Scientist: The target is a nicotinamidase-related amidase from Streptomycetaceae.

Target sequence: MTVPPVPPLQSTVLVVIDVQAGFLRESSLHVVAPIAELLDAWQRAGGASVVATFENPPGSQYEMITGWVRLRTSEEQALAAELVPLAARADLRVVKSTSSLLKVPGMLETFRAHGWRHAVICGIDTDSCVYDTAVDFFQNSIAPWLVVDACASSGGEEFHTAALLLAKRNLAARLLVTTEDVHRMLTEGAPQ

Starting minibinder: SLEGLTPEEATDVLEKRRRAILDALSANRMSPDPSPARAAELLAELAETDRQLDELNPGQGFPR

Modelled complex:
């Protein structure tokens, strides 16, 4: 039994994770343009999309366990400007206070109701919200395809690289794809 | 200037400045003729703004 080289568009959702001002640093800014290009092309092809953003309210596990209080202000929470009009066209716009998108109450049921069996994932941080979301997709039989050149870590390249190493181990190497692979899927009529 | 501001007030000023820098970076990227020199200037301003925020808020920087 072989696994298809690319996911079938009809049962695949593009998930954009936390491309927000508070996570955009020298180590992560480079993904904004490729994510915007990919999301635009995906939407023009009729693909379903989800845009997630993070907020860190007082009393969160981030504050209570680790003392981390960033992503609390509207300035920090602002979605990258290039993505604002594209998010408006997305099937879902999800605000979360969890690392994993699937920890949002009702989110797994929502994904299943849409028939999304594959998730193409890009955004920030490769080693945190992206990784945790990918693992939760895997644990719920939704194939997580990581777009490695459209993921980044605000913590730095070493964390991005470490997350990809663990994803190869804990998920599968074939699930690590590039923006080129996804664009090719859209222009060449990827398998259903 | 951050002179005479409380740490909370200084943080607010720096976060607004940071947002303005990110908006300018976005505008440059979306320009028909993006300027690499302008991007480099803005990235340097962003790095300095982040350094100041990290100093005001120890343990809140990147990496966490």
């Amino acid at each position: 039994m072989t696994v298809p080289p690319v996911p079938p568009l009809q049962s695949t959702v593009l998930v954009v994770i936390d491309v927000q001002a508070g996570f955009l640093r020298e180590s992560s800014l480079h993904v904004v343009a490729p994510i915007a290009e990919l999301l635009d092309a995906w939407q023009r092809a009729g693909g379903a999309s989800v845009v997630a953003t993070f907020e860190n309210p007082p009393g969160s596990q981030y504050e209570m366990i680790t003392g981390w209080v960033r992503l609390r202000t509207s300035e920090e929470q602002a979605l990258a400007a290039e993505l604002v009009p594209l998010a408006a066209r997305a099937d879902l716009r999800v605000v979360k206070s969890t690392s994993s998108l699937l920890k949002v109450p009702g989110m797994l049921e929502t994904f299943r109701a849409h028939g999304w069996r594959h998730a193409v994932i890009c955004g920030i941080d490769t080693d945190s919200c992206v990784y945790d979301t990918a693992v939760d997709f895997f644990q719920n039989s939704i194939a997580p395809w990581l777009v490695v050149d459209a993921c980044a870590s605000s913590g730095g390249e070493e964390f991005h690289t470490a997350a990809l190493l663990l994803a190869k181990r804990n998920l599968a190497a074939r699930l690590l794809v590039t923006t080129e692979d996804v664009h090719r899927m859209l222009t060449e009529g990827a398998p259903q | 200037s951050l002179e005479g501001l409380t740490p909370e007030e200084a943080t607010d000023v720096l976060e607004k400045r940071r947002r303005a820098i990110l908006d300018a970076l976005s505008a440059n990227r979306m320009s028909p003729d993006p300027s690499p020199a302008r991007a480099a200037e803005l990235l340097a301003e962003l790095a300095e703004t982040d350094r100041q925020l990290d100093e005001l808020n120890p343990g809140q920087g990147f990496p966490r």

All structures and binding outcomes here are computed predictions, not measurements.

How does the mutant M30R+Q60D compare with the start?

Colleague: It ranks worse. The binder's loop residue Gln60 hydrogen-bonds to the backbone of target Gly67 and Val69 and rests against Trp68 and Arg70. Aspartate is shorter, lacks the amide donor and only grazes that stretch. In helix 1, Arg30 lies against target Glu82 as methionine does. The lost hydrogen bonds are the likelier cause, though neither mutation is tested alone. The start remains the baseline.

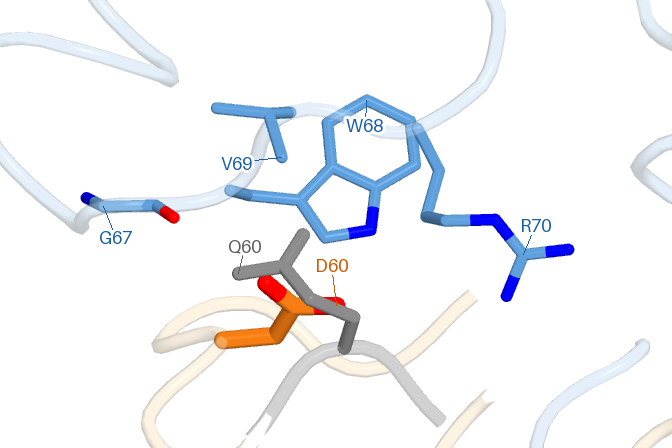
Q60D is shown with the old side chain in gray, the new one in orange and target Gly67, Trp68, Val69 and Arg70 in blue. The close-ups each come from a single predicted structure, whose polar contacts are dashed; the discussion ignores those that don't recur across predictions.

Scientist: What does R29V do in helix 1?

Colleague: Predicted affinity falls, so arginine stays. The binder's Arg29 leans on target Val32 and forms a salt bridge with Glu82. Valine has neither the reach nor the charge for that bridge, which may explain the loss, but its own placement is too uncertain to describe.

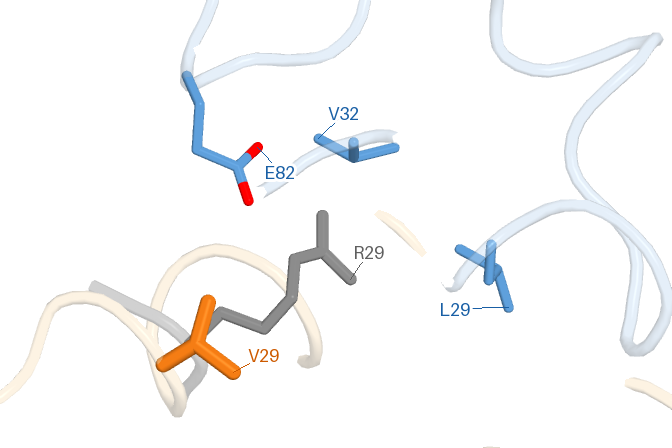
The R29V mutant is laid onto the earlier design's pose, beside target Leu29, Val32 and Glu82.

Scientist: And D50E+P63K, in helix 2 and the loop after it?

Colleague: That pair is inferior by the score and is dropped. Binder Glu50 preserves the aspartate's salt bridge to target Arg25. The loop changes more: Pro63 sits against target Gly155 and Phe159, whereas Lys63 meets Trp68, and binder Arg64 picks up target Tyr62. Losing proline's rigidity could be the cost, but the two mutations cannot be separated.

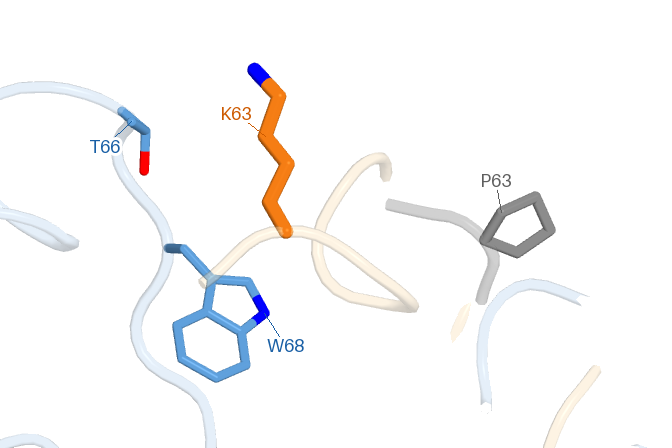
P63K appears near target Thr66 and Trp68, with the old binder laid onto the new pose.

Scientist: What about F62Y, in the same loop?

Colleague: It ranks about the same, and the baseline stands. Binder Phe62 contacts target Arg25, Trp68 and Ser154, while tyrosine, with its added hydroxyl, settles against Gly155 and Phe159. The exchange appears roughly even.

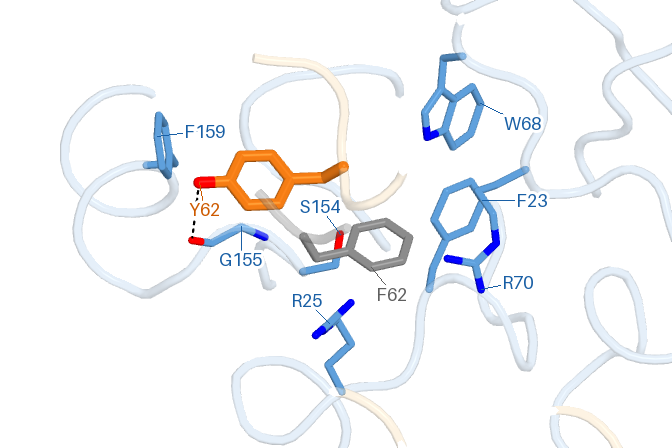
F62Y is shown among target Arg25, Trp68, Ser154, Gly155 and Phe159.

Scientist: How does E15D fare in helix 1?

Colleague: Predicted affinity rises sharply, and this becomes the baseline. Binder Glu15 forms a salt bridge with target Arg70 but also presses against the negatively charged Glu76. Aspartate, one methylene shorter, keeps the bridge without that packing, although it is still near Glu76. Less crowding between like charges may help. Elsewhere, binder Asp50 and Phe62 lose packing with target Arg25 and Trp68, respectively, so the contacts do not fully explain so large a gain.

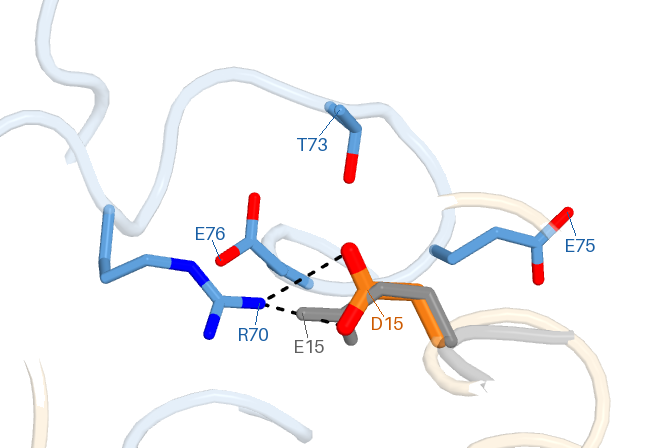
E15D is drawn with target Arg70, Thr73, Glu75 and Glu76.

Scientist: From there, what happens with D15P+M30G?

Colleague: The mutant ranks far worse and is discarded. Binder Pro15 gives up the bridge to target Arg70 and only brushes Glu75, while Gly30 loses methionine's contact with Glu82. A new bridge from binder Asp54 to Arg70 does not make up for this. Proline lacks a backbone hydrogen-bond donor and glycine is very flexible, so both may also destabilize helix 1.

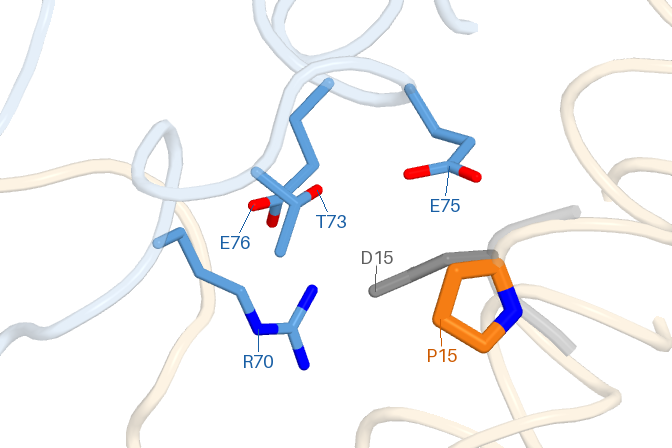
D15P is seen beside target Arg70, Thr73, Glu75 and Glu76.

Scientist: What is the effect of R18H, also in helix 1?

Colleague: It is predicted to boost binding and joins E15D in the baseline. Like arginine, binder His18 hydrogen-bonds to the backbone of target Ala21 and Leu24. A compact, mostly neutral ring may suit a site near target Arg25 and Arg70 better than another positive charge does. Packing also shifts: binder Asp50, Pro63 and Arg64 gain it with target Arg25, Phe23 and Thr66, respectively, while binder Arg19 and Arg29 lose it with Glu75 and Val32.

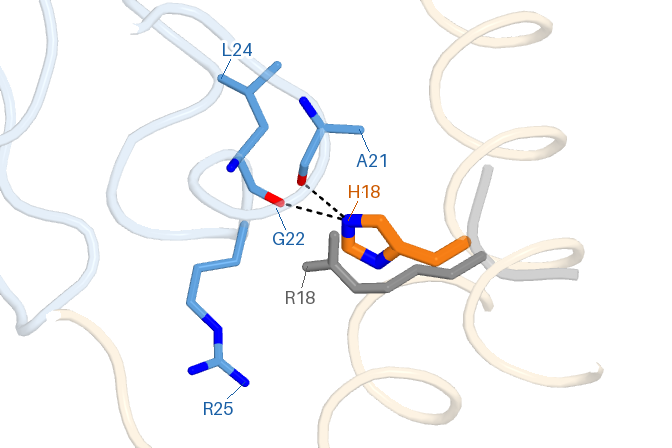
R18H is shown alongside target Ala21, Gly22, Leu24 and Arg25.

Scientist: And L46F, in helix 2?

Colleague: This one ranks worse, so leucine stays. Binder Leu46 rests on target Arg25, and the larger phenylalanine also reaches Glu26 and Leu29. The added contacts do not explain the decline, though a bulky ring may fit this partly charged surface poorly.

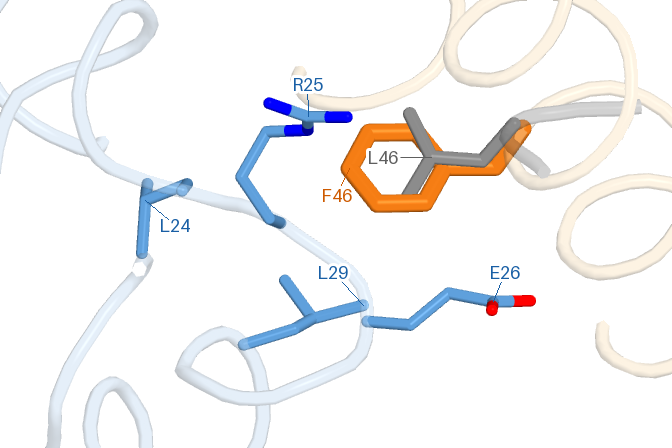
L46F appears with target Leu24, Arg25, Glu26 and Leu29.

Scientist: What does F62Y do on this baseline?

Colleague: Predicted affinity is essentially unchanged, and the mutation is not kept. Either ring only skims target Trp68, Asp125 and Ser154, so the hydroxyl seems to add little. A faint contact with target Arg25 disappears, as does binder Arg64's packing against target Thr66.

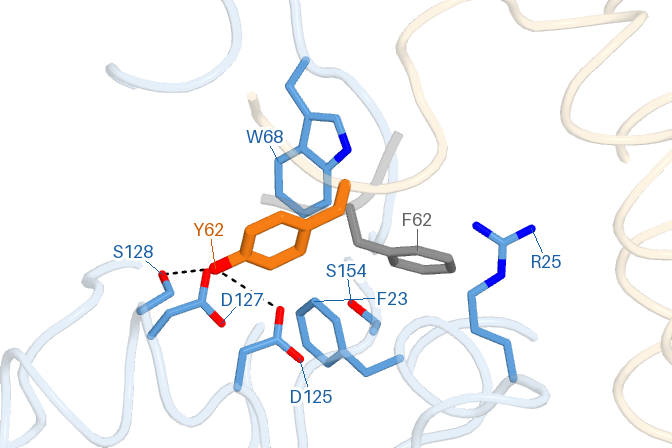
F62Y is drawn near target Arg25, Trp68, Asp125 and Ser154.

Scientist: What if it is combined, as D15T+F62Y?

Colleague: The pair ranks about level with the baseline, which stays. Binder Thr15 loses the bridge to target Arg70 and lies against Glu76, while Tyr62 makes only glancing contact with Trp68 and Ser154. Binder Arg19 also loses its bridge to target Glu75. Removing a negative charge beside Glu76 may offset those losses.

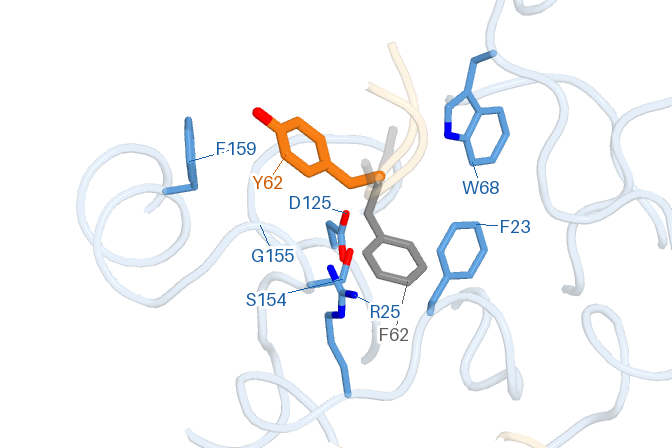
F62Y is pictured with target Phe23, Arg25, Trp68, Asp125 and Ser154.

Scientist: How about D15A+L46V, one in each helix?

Colleague: Together they are predicted to diminish binding, and neither is kept. Binder Ala15 cannot bridge to target Arg70 and hardly reaches Glu75, while Val46 contacts target Leu29 instead of Arg25. Despite some new packing elsewhere, binder His18 loses its hydrogen bond to target Ala21, Arg19 its bridge to Glu75, and Pro63 its contact with Phe23. Either smaller side chain could be behind that rearrangement.

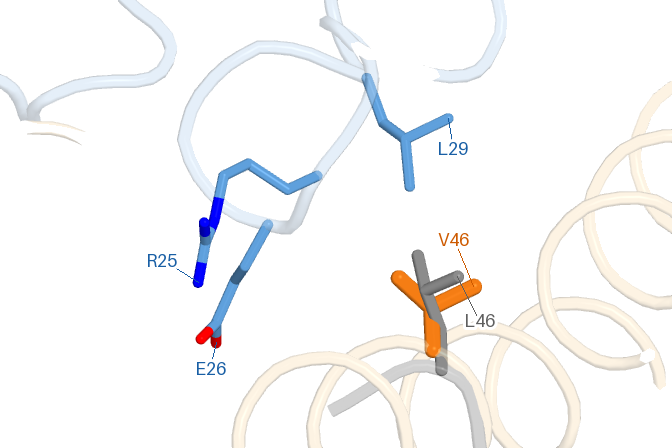
L46V is shown next to target Arg25, Glu26 and Leu29.

Scientist: What comes of L43K+F62Y?

Colleague: It is superior by the score, and both mutations enter the baseline. In helix 2, binder Leu43 scarcely reaches target Leu29, whereas Lys43 lies against it, plausibly using its long hydrocarbon stem. Binder Tyr62 now nestles against target Phe23 and Ser154, and Arg64 gains contact with target Trp68. Since F62Y alone is neutral on the same background, the gain seems to need Lys43, by itself or together with the tyrosine.

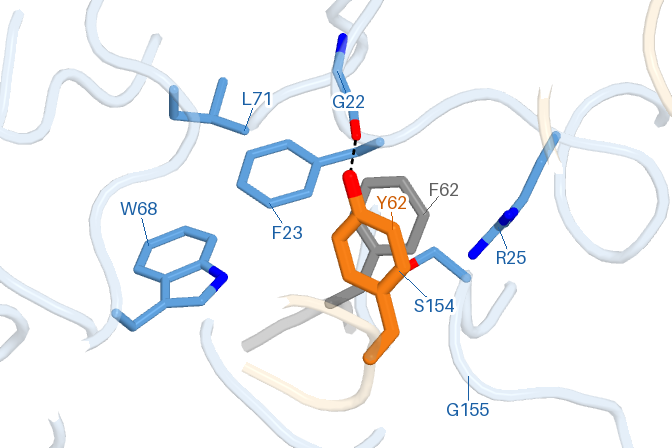
F62Y is seen among target Phe23, Arg25, Trp68 and Ser154.

Scientist: Where does D15F+L46R land?

Colleague: It roughly ties with the baseline and is not adopted. Binder Phe15 trades the salt bridge for packing across target Arg70, Thr73 and Glu76. Binder Arg46 meets target Arg25 more fully than leucine now does, but brings two positive charges together, and Gln60 loses its packing with target Trp68. The gains and costs may cancel.

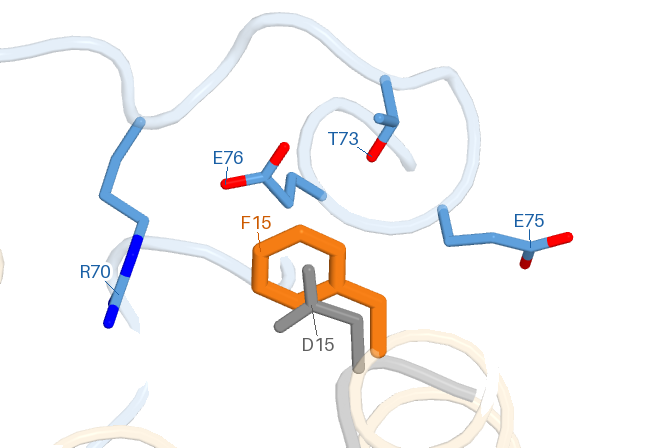
D15F is drawn beside target Arg70, Thr73, Glu75 and Glu76.

Scientist: And K16Y, in helix 1?

Colleague: Predicted binding holds about steady, and lysine stays. Binder Lys16 lies along target Glu75, which tyrosine only grazes, and binder Arg64 loses its contact with target Trp68. Neither contact appears decisive.

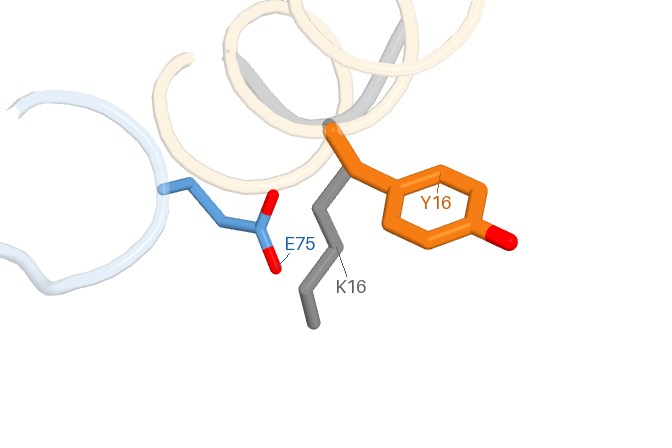
K16Y is shown with target Glu75.

Scientist: What about D23T+S26P, farther along that helix?

Colleague: Predicted affinity falls steeply, so the baseline is retained. Binder Ser26 hydrogen-bonds to target Glu82. Proline touches that glutamate but has no hydroxyl to offer and may distort the helix, which would fit binder Met30 losing its own contact with Glu82. Thr23 gives up only the aspartate's faint touch on target Ala81. S26P is thus the stronger suspect, although it is not isolated.

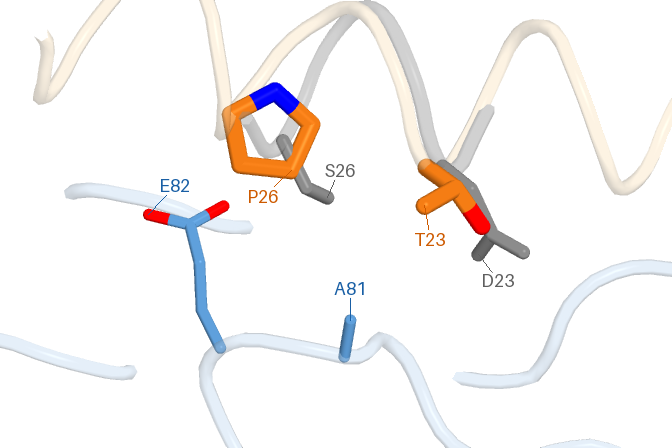
S26P and D23T appear with target Ala81 and Glu82.

Scientist: How does K16H+L25I compare?

Colleague: It ranks about the same and is not carried forward. Both helix 1 positions keep their partners, binder His16 against target Glu75 and binder Ile25 against target Leu29, which probably explains the tolerance. Binder Arg29 adds a contact with target Ala33 without evident benefit.

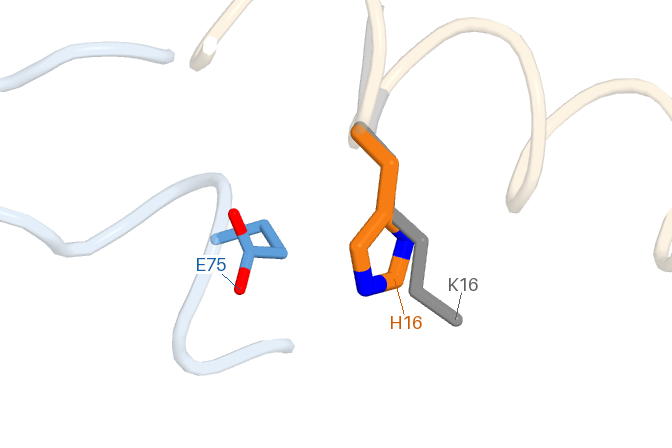
K16H is pictured beside target Glu75.

Scientist: Which design is best overall?

Colleague: The one carrying E15D+R18H+L43K+F62Y. It ranks far better than the start, and its interface is predicted with confidence.

Its sequence: SLEGLTPEEATDVLDKRHRAILDALSANRMSPDPSPARAAELKAELAETDRQLDELNPGQGYPR

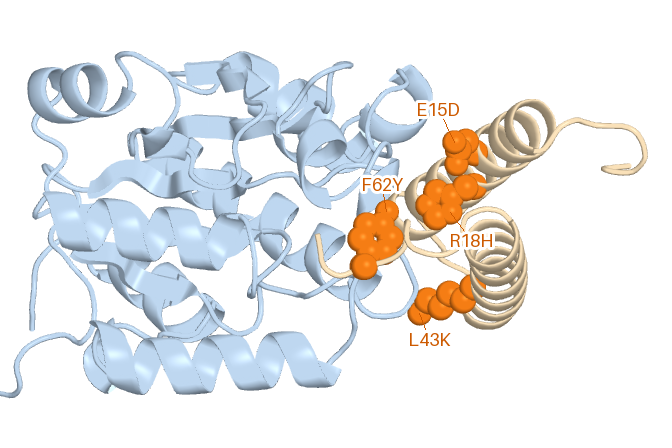
The whole final complex shows the target in pale blue and the binder in pale orange, with side chains that differ from the start as orange spheres.

Scientist: So what does this target want from a binder?

Colleague: The predictions favor an intact helix 1 carrying well-placed polar groups. At binder position 15 they prefer aspartate to glutamate, bridging to target Arg70 without pressing on Glu76, although threonine and phenylalanine are tolerated in paired mutants. At 18 they prefer histidine to arginine for bonding to the target backbone at Ala21 and Leu24. Binder Arg19 pairs with target Glu75, while the hydroxyl of Ser26 and the long, positive Arg29 engage target Glu82. Binder Leu22, Leu25 and Met30 supply nonpolar packing, and position 16 is permissive.

In helix 2, the favored design sets Lys43 against target Leu29, keeps leucine at 46, and offers the acidic Asp50 and Asp54 to target Arg25. In the binder's loop, Gln60 hydrogen-bonds to the target backbone at Gly67 and Val69, and an aromatic ring at 62 meets Phe23 and Ser154, with tyrosine showing no advantage on its own.

The predictions argue most strongly against the mutants that put proline or glycine into helix 1. They also disfavor valine at binder position 29 and phenylalanine at 46 and, less certainly because the evidence comes from pairs, replacing Gln60 or Pro63 or shrinking positions 15 and 46 together.